# Replacements in an antibody Fv modelled against an SCP2 domain-containing protein

The starting design was a 233-residue antibody Fv, modelled against a mostly helical surface of an SCP2 domain-containing protein from Actinomycetes.

Target sequence, possibly a single domain of the protein: MVATVDQCRAAVLRLAERIATDKRAAGFDRTISAAVTDLGVVFHGRLRDGVLQEISTHPATDAVPAAQVRLELRGDDLLALASGRLSFVESWLTGRIRIQASLGDLLQLRKLL

Starting design: VH: QVQLVQSGAEVKKPGSSVKVSCKASGGSISFLIINWVRQAPGQGLEWMGGILISLGITNYAQKFQGRVTITADKSTSTAYMELSSLRSEDTAVYYCARIYLFAPPSIDNFTVWGQGTTVTVSS VL: QSVLTQPPSASGTPGQRVTISCSGSSSNIENRDVNWYQQLPGTAPKLLIYDNNKRPSGVPDRFSGSKSGTSASLAISGLQSEDEADYYCAAFDSILNGSVFGGGIKLTVL

Structure prediction before any mutation:
Amino acid sequence: MVATVDQCRAAVLRLAERIATDKRAAGFDRTISAAVTDLGVVFHGRLRDGVLQEISTHPATDAVPAAQVRLELRGDDLLALASGRLSFVESWLTGRIRIQASLGDLLQLRKLL
Amino acid sequence: QVQLVQSGAEVKKPGSSVKVSCKASGGSISFLIINWVRQAPGQGLEWMGGILISLGITNYAQKFQGRVTITADKSTSTAYMELSSLRSEDTAVYYCARIYLFAPPSIDNFTVWGQGTTVTVSS
Amino acid sequence: QSVLTQPPSASGTPGQRVTISCSGSSSNIENRDVNWYQQLPGTAPKLLIYDNNKRPSGVPDRFSGSKSGTSASLAISGLQSEDEADYYCAAFDSILNGSVFGGGIKLTVL
């Protein structure tokens, strides 16, 4: 399966909708990025009180806004996460997804994942 | 189950440093967080900082920023807390405490405490 | 000065129900899970309640936790002499980006 940028953008929006219904996201305000390594693009947004806002898409070769939480993954894994075929925690444990964030930010996010 | 065993009591002079160890055994190292909490005589619990052992990612309480260094040796599942420029008010029992960021399915994810390490700072 | 506020002491008699309070804010108690620790004299703290209202195995069901808004409560029913201890609430604080404890409350059983 070969993911496209449009499919990955749709997956980001699907994940955002799921988070928006989760009351555990209240009180969280961080910038988040997802680098889709095989497609050379970065999605950037602000997750505030369960709402992913200010969503933008950047070529990896351009200057990308700083993010407090930064993910790296392949496009097909992003689609699988959005569809529920792939567990986020299990994917991180096995190294399938890479995360760069402070420990405090990870502690705030853990209940959403 | 997971057990936390800390290094022994220390007597230190003002201006020196102390390094306390905390070995975690009986569990997975994945997503293992060791927190450091101290308690001065007759006082309450005070969080100092913590470390995600597998990745070496740390978090420090602002009060201790610049004096505390938390490290880990993931090959031995051991965390270390080093407090420098010791003063008499640093006399306390130093505890490590464990939680998982994401617990493995077979492990209950609740706090486990070490036995405590008494550090006495006197001249 | 603790980020989480607890009264310094409480007391009760055997068989009574005692409620211990803990006050915080939207950056901690309101939006993060609360743990409660019991500390008997001369010992390490022990987890009594986690995730607001859950008991680890081995903790009697006469201990219960709850929270509402920015406040959390630990209730002890059927109070016993061995419940005499210090009790701490704790939570993660999203502004400080770290763990915070209440100042502790000494419970005396009369």
């Amino acid at each position: 399966m070969v993911a496209t940028v449009d499919q990955c953008r749709a997956a980001v929006l699907r994940l955002a909708e799921r988070i928006a219904t989760d009351k555990r996201a209240a009180g969280f305000d961080r910038t988040i990025s997802a680098a889709v390594t095989d497609l050379g693009v970065v999605f950037h947004g602000r997750l505030r009180d369960g709402v992913l806002q200010e969503i933008s898409t950047h070529p990896a070769t351009d200057a990308v806004p700083a993010a407090q939480v930064r993910l790296e993954l392949r496009g097909d894994d992003l689609l699988a996460l959005a569809s529920g075929r792939l567990s986020f925690v299990e994917s991180w444990l096995t190294g399938r997804i890479r995360i760069q964030a402070s420990l405090g930010d990870l502690l705030q996010l853990r209940k959403l994942l | 189950q997971v057990q936390l065993v800390q290094s022994g009591a220390e007597v230190k002079k003002p201006g020196s440093s102390v390094k306390v160890s905390c070995k975690a055994s009986g569990g997975s190292i994945s997503f293992l967080i060791i927190n450091w909490v101290r308690q001065a005589p007759g006082q309450g619990l005070e969080w100092m900082g913590g470390i995600l052992i597998s990745l070496g990612i740390t978090n420090y309480a602002q009060k201790f920023q610049g004096r505390v260094t938390i490290t880990a040796d993931k090959s031995t599942s051991t965390a270390y807390m080093e407090l420098s420029s010791l003063r008499s008010e640093d006399t306390a029992v130093y505890y490590c405490a464990r939680i998982y960021l994401f617990a493995p399915p077979s492990i209950d994810n609740f706090t486990v405490w070490g036995q405590g390490t008494t550090v006495t700072v006197s001249s | 000065q603790s980020v989480l506020t607890q009264p310094p002491s409480a007391s009760g008699t055997p068989g009574q129900r005692v409620t211990i309070s803990c006050s915080g804010s939207s950056s901690n108690i309101e939006n993060r899970d609360v743990n409660w620790y019991q500390q008997l004299p001369g010992t390490a703290p022990k987890l009594l309640i986690y995730d607001n209202n859950k008991r680890p195995s081995g903790v009697p069901d006469r201990f219960s936790g709850s929270k509402s808004g920015t406040s959390a409560s630990l209730a002890i029913s059927g109070l016993q002499s061995e419940d005499e201890a210090d009790y701490y609430c704790a939570a993660f604080d999203s502004i400080l980006n770290g763990s915070v404890f209440g100042g502790g409350i000494k419970l005396t059983v009369l």

All structures and binding effects described here were predicted, not measured. Numbering runs sequentially along each chain and follows no antibody scheme.

Heavy-chain F31, L101 and F102 covered a largely hydrophobic patch formed by target V89, W92, L93, L106, L107, R110 and L113, while CDR-H2 lay against target L103. The light chain met a more polar region around target G104, Q108 and K111.

## Light-chain D33K

Light-chain D33, in CDR-L1, formed a salt bridge with target K111. Under D33K, predicted binding was worse, and the starting design was retained. The candidate could not be placed reliably on the target, but repulsion between the two lysines was a plausible cause.

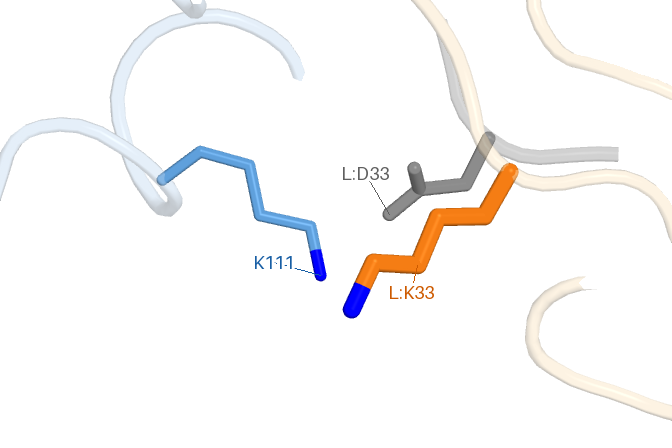
Light-chain D33K near target K111, with the old side chain gray, the new one orange and the target residue blue. In every panel, a dashed line is a polar contact in that particular model; the discussion ignores those that don't recur across predictions.

## Light-chain R32M

Neighbouring light-chain R32 lay against target Q108 and hydrogen-bonded to it. With R32M, the candidate was predicted to outperform the starting design and became the best design so far.

Methionine still rested on target Q108, without the hydrogen bond. Target K111 lost its salt bridges to light-chain D33 and D51 and gained a backbone hydrogen bond with light-chain N31. Removing a positive charge near this lysine may have helped, and the salt bridges appeared dispensable.

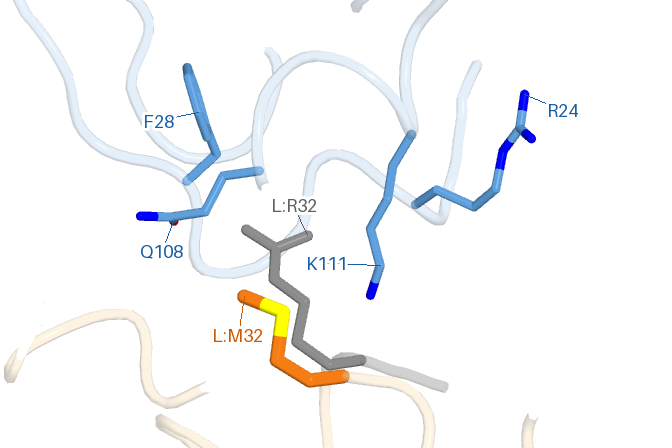
Light-chain R32M with target R24, F28, Q108 and K111.

## Heavy-chain F102I and light-chain F92I

Heavy-chain F102, in CDR-H3, contacted target V89, W92, R110 and L113, while light-chain F92, in CDR-L3, covered target G104, L107 and Q108. Relative to the best design so far, replacing both with isoleucine greatly weakened the predicted association.

No dependable binding geometry emerged. Smaller, branched side chains probably could not reproduce the broad ring contacts, although neither replacement could be blamed individually.

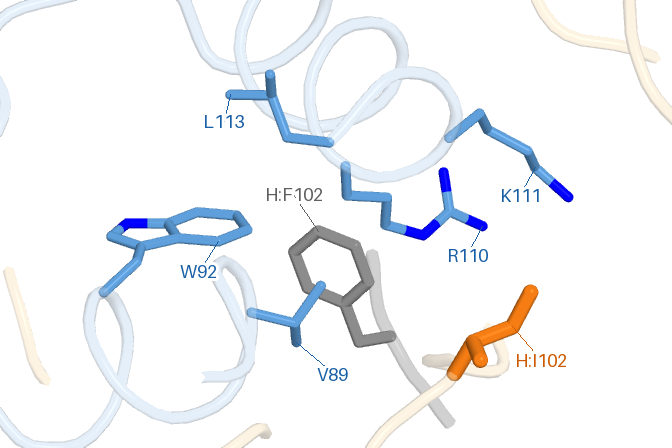
Heavy-chain F102I with target V89, W92, R110, K111 and L113.

## Heavy-chain F31G

Heavy-chain F31, in CDR-H1, rested on target V89, W92 and L93. Binding was computed for the F31G candidate, and the result was a loss relative to the best design so far. Its placement was uncertain, but glycine has no side chain and presumably left these hydrophobic residues uncovered.

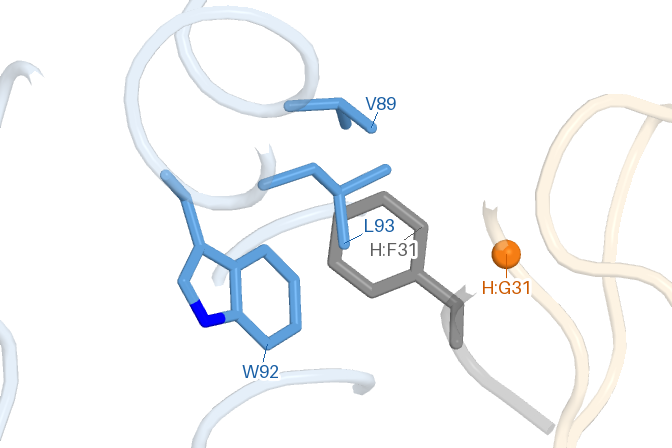
Heavy-chain F31G with target V89, W92 and L93.

## Heavy-chain L101I

Heavy-chain L101, in CDR-H3, sat among target W92, L106, L107 and R110, with a backbone hydrogen bond to the arginine. The predicted affinity of the L101I candidate came out far behind that of the best design so far.

The complex could not be modelled with confidence. Isoleucine matches leucine in size but branches closer to the backbone, which suggested that this site required a particular shape as well as hydrophobicity.

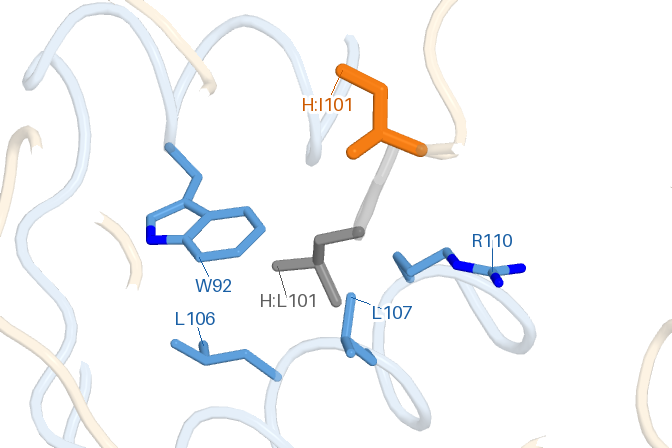
Heavy-chain L101I with target W92, L106, L107 and R110.

## Heavy-chain F102Y and light-chain D33Y

Heavy-chain F102 touched target V89, W92, R110 and L113, whereas light-chain D33 no longer had a consistent target partner. With tyrosine at both positions, predicted binding was much worse.

The candidate had no reliable orientation on the target. Burying a hydroxyl in the hydrophobic patch may have been costly, but the added bulk in the light chain could also have been responsible.

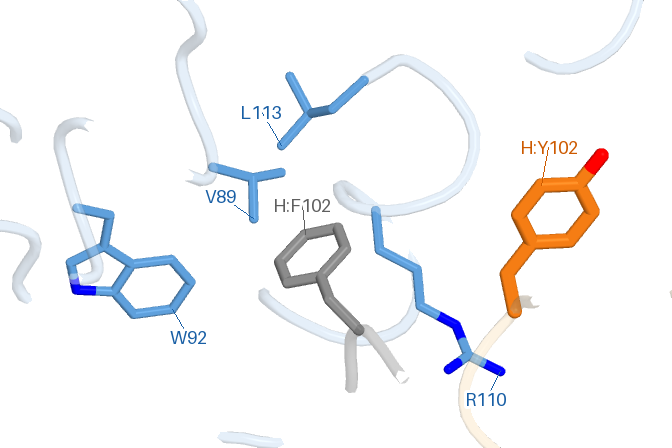
Heavy-chain F102Y, laid onto the earlier design's pose, with target V89, W92, R110 and L113.

## Heavy-chain L101W

Tryptophan replaced heavy-chain L101, the leucine lodged among target W92, L106, L107 and R110. The best design so far was predicted to remain the better binder by a wide margin. The new contacts could not be established, but the indole ring was probably too bulky for a space that suited leucine.

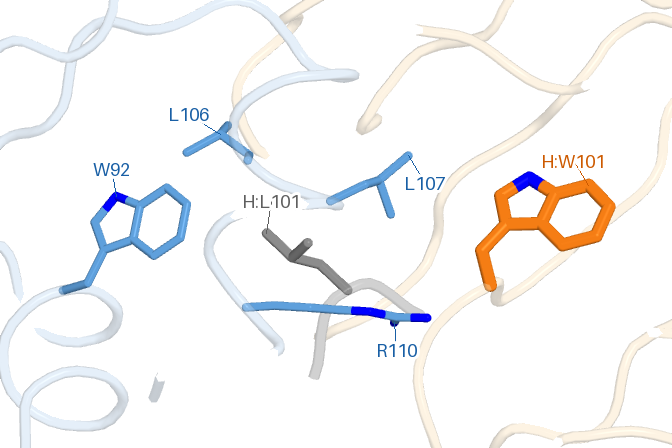
Heavy-chain L101W, laid onto the earlier design's pose, with target W92, L106, L107 and R110.

## Heavy-chain I57A

Heavy-chain I57, in CDR-H2, leaned on target S102, L103 and L106. Relative to the best design so far, I57A strengthened the predicted association and was carried forward with light-chain R32M.

Alanine only grazed those residues and target A101, but heavy-chain T58 gained a backbone-to-backbone hydrogen bond with target L103. Heavy-chain N59 reached target G104, and light-chain S94 made a backbone hydrogen bond to target Q108. Packing was lost between heavy-chain I33 and target L107, and between light-chain M32 and target Q108. The smaller side chain may have let the backbones approach closely enough to outweigh those losses.

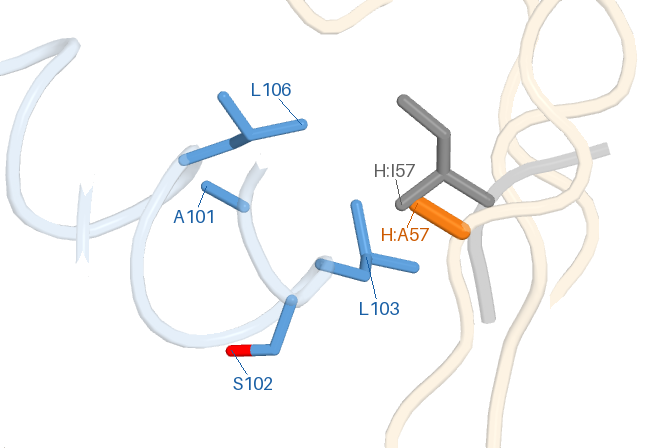
Heavy-chain I57A with target A101, S102, L103 and L106.

## Heavy-chain F31G on the I57A background

In the updated design, heavy-chain F31 still covered target V89, W92 and L93. Binding was computed again for F31G, and the result was a large loss relative to the best design so far.

Glycine held no lasting contact. Although light-chain N97 gained a hydrogen bond to target S102, heavy-chain Y100 lost its backbone hydrogen bond to target R110, and heavy-chain L101 lost packing against target L106 and R110. The ring may therefore have helped seat CDR-H3 in this background.

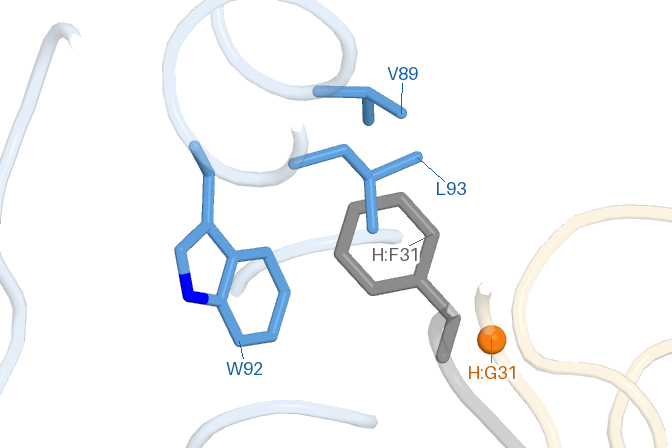
Heavy-chain F31G with target V89, W92 and L93.

## Heavy-chain I51S

Heavy-chain I51, in CDR-H2, only brushed target L103. The predicted affinity of the I51S candidate fell far behind that of the best design so far.

Serine kept the marginal contact. Heavy-chain F102 lost target L113 and light-chain S94 lost its bond to target Q108, while light-chain D33 regained its salt bridge with target K111. These distant changes suggested that the isoleucine supported the antibody's own fold.

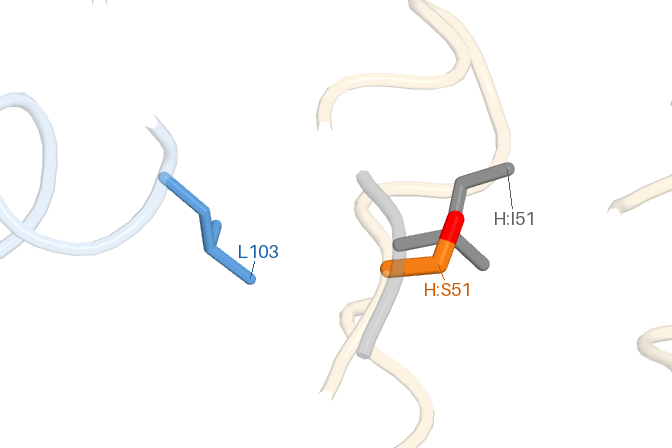
Heavy-chain I51S with target L103.

## Heavy-chain S30R

Heavy-chain S30, in CDR-H1, made glancing contact with target L93. Under S30R, predicted binding was worse.

Arginine lay along target L93 and hydrogen-bonded to its backbone, but heavy-chain F31 lost contact with target V89. The added contacts at the rim may have come at the expense of more valuable hydrophobic packing.

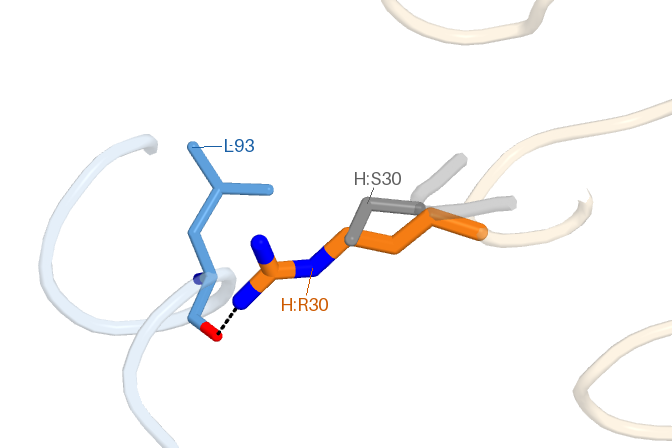
Heavy-chain S30R with target L93.

## Heavy-chain N109G

Heavy-chain N109, in CDR-H3, scarcely reached target R110. Against the N109G candidate, the best design so far was predicted to remain the better binder.

Glycine made no persistent contact, although salt bridges appeared between heavy-chain D108 and target R110 and between light-chain D33 and target K111. These contacts did not explain the loss; greater loop flexibility was one possibility.

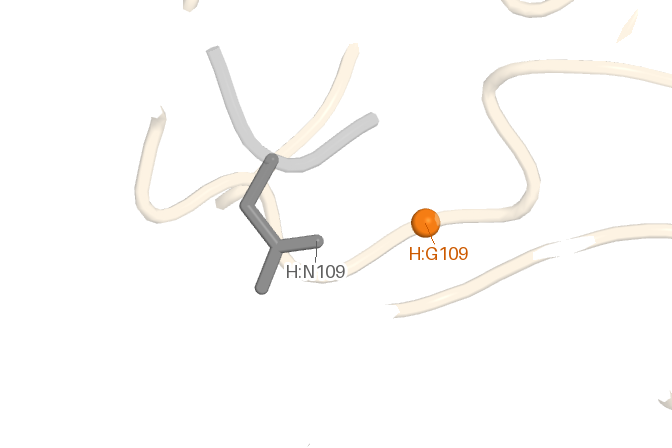
Heavy-chain N109G, with the old binder laid onto the new pose and no target residue close enough to draw.

## Heavy-chain I99Q and S106G

Neither heavy-chain I99 nor S106, both in CDR-H3, touched the target consistently. Relative to the best design so far, I99Q and S106G together strengthened the predicted association, and both were kept.

Glutamine lightly touched target L107 and R110, while glycine made no regular contact. So small a change in contacts did not account for the gain. The pair may have favoured a suitable loop conformation, but their contributions could not be separated.

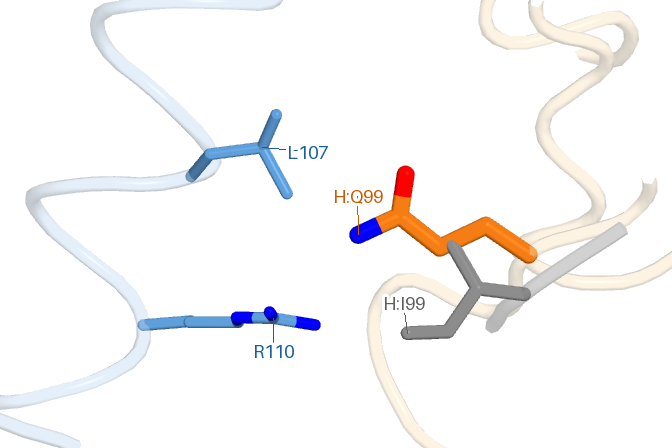
Heavy-chain I99Q with target L107 and R110.

## Heavy-chain L101F

Heavy-chain L101 still occupied the site lined by target W92, L106, L107 and R110. Binding was computed for the L101F candidate, and the result was a loss relative to the best design so far.

Phenylalanine kept the same partners and the backbone hydrogen bond. However, heavy-chain F31 lost target V89, and heavy-chain Y100 lost its bond to target R110. The ring seemingly fitted only by displacing its neighbours, consistent with the shape preference suggested by isoleucine and tryptophan.

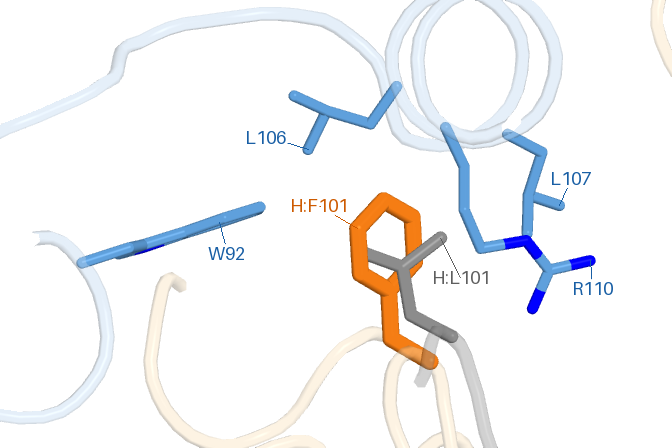
Heavy-chain L101F with target W92, L106, L107 and R110.

## Heavy-chain I53L and I107S

Heavy-chain I53, in CDR-H2, and heavy-chain I107, in CDR-H3, had no stable target contacts. With I53L and I107S, predicted affinity came out about even with the best design so far, and neither was adopted. The new residues did not engage the target either, which probably explained the tolerance.

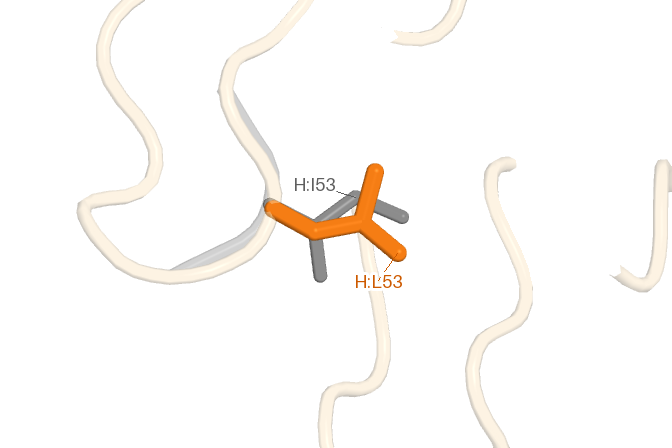
Heavy-chain I53L, with no target residue close enough to draw.

## Heavy-chain F31G on the I99Q and S106G background

After the CDR-H3 replacements, heavy-chain F31 remained against target V89, W92 and L93. Under F31G, predicted binding was worse.

Glycine again failed to hold the patch. Heavy-chain F102 picked up target L93, which may have compensated in part for the missing ring.

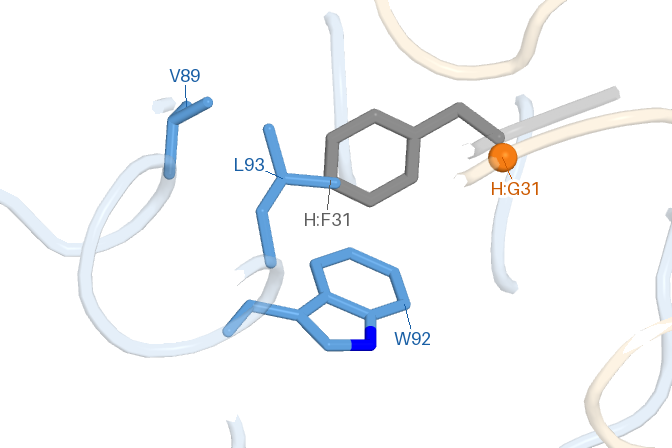
Heavy-chain F31G with target V89, W92 and L93.

## Heavy-chain I107S

Heavy-chain I107, which had no regular target partner, was replaced by serine on its own. The candidate was predicted roughly to match the best design so far, which was retained. Serine likewise made no lasting contact, suggesting that this position did not need a hydrophobic side chain.

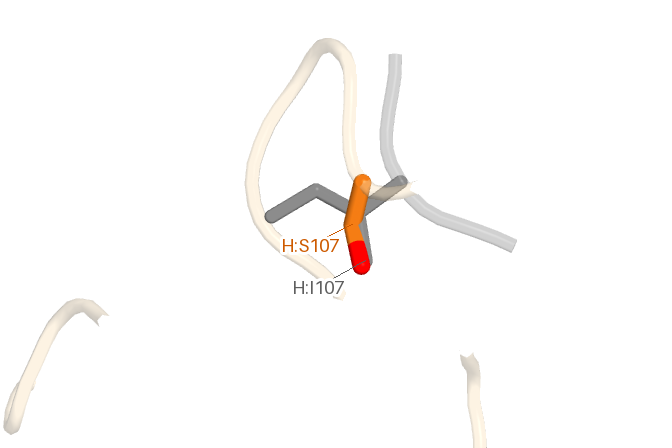
Heavy-chain I107S, with no target residue close enough to draw.

## The final design and what the predictions favoured

The overall best design carried light-chain R32M and heavy-chain I57A, I99Q and S106G. It was predicted to bind far better than the starting design, with a confidently modelled interface.

Final design: VH: QVQLVQSGAEVKKPGSSVKVSCKASGGSISFLIINWVRQAPGQGLEWMGGILISLGATNYAQKFQGRVTITADKSTSTAYMELSSLRSEDTAVYYCARQYLFAPPGIDNFTVWGQGTTVTVSS VL: QSVLTQPPSASGTPGQRVTISCSGSSSNIENMDVNWYQQLPGTAPKLLIYDNNKRPSGVPDRFSGSKSGTSASLAISGLQSEDEADYYCAAFDSILNGSVFGGGIKLTVL

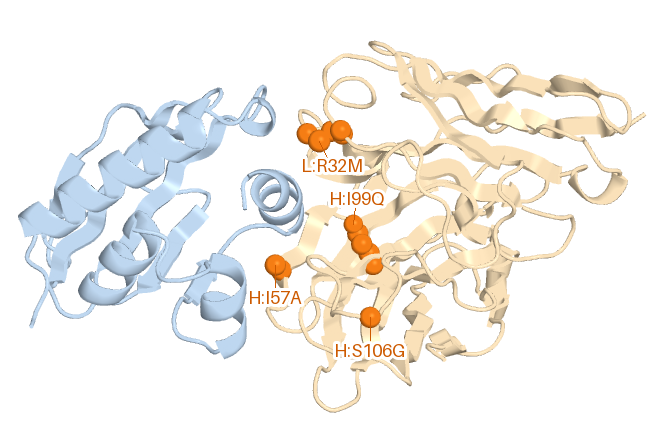
The final complex, with the target pale blue, the binder pale orange and side chains that differ from the start as orange spheres.

The predictions favoured closely fitted hydrophobic residues around target W92: phenylalanine at heavy-chain 31 and leucine at heavy-chain 101, with further contact from heavy-chain L52 and L55. Phenylalanine also appeared preferable at heavy-chain 102 and light-chain 92, although these were changed only in paired replacements.

Around this core, they favoured a small residue at heavy-chain 57, where alanine accompanied backbone pairing with target L103, and neutral methionine over arginine at light-chain 32. Hydrogen bonds tied heavy-chain Y100 and L101 to target R110, and light-chain S94 and N97 to target Q108. Positions with little direct contact also mattered: heavy-chain I51, N109 and the Q99–G106 pair were preferred, whereas heavy-chain 53 and 107 tolerated the replacements tried.

The predictions argued against removing the ring at heavy-chain 31, adding bulk or shifting the branch point at heavy-chain 101, and placing a positive charge beside target K111. Extra salt bridges or hydrogen bonds at the rim did not rescue candidates whose hydrophobic packing was disturbed.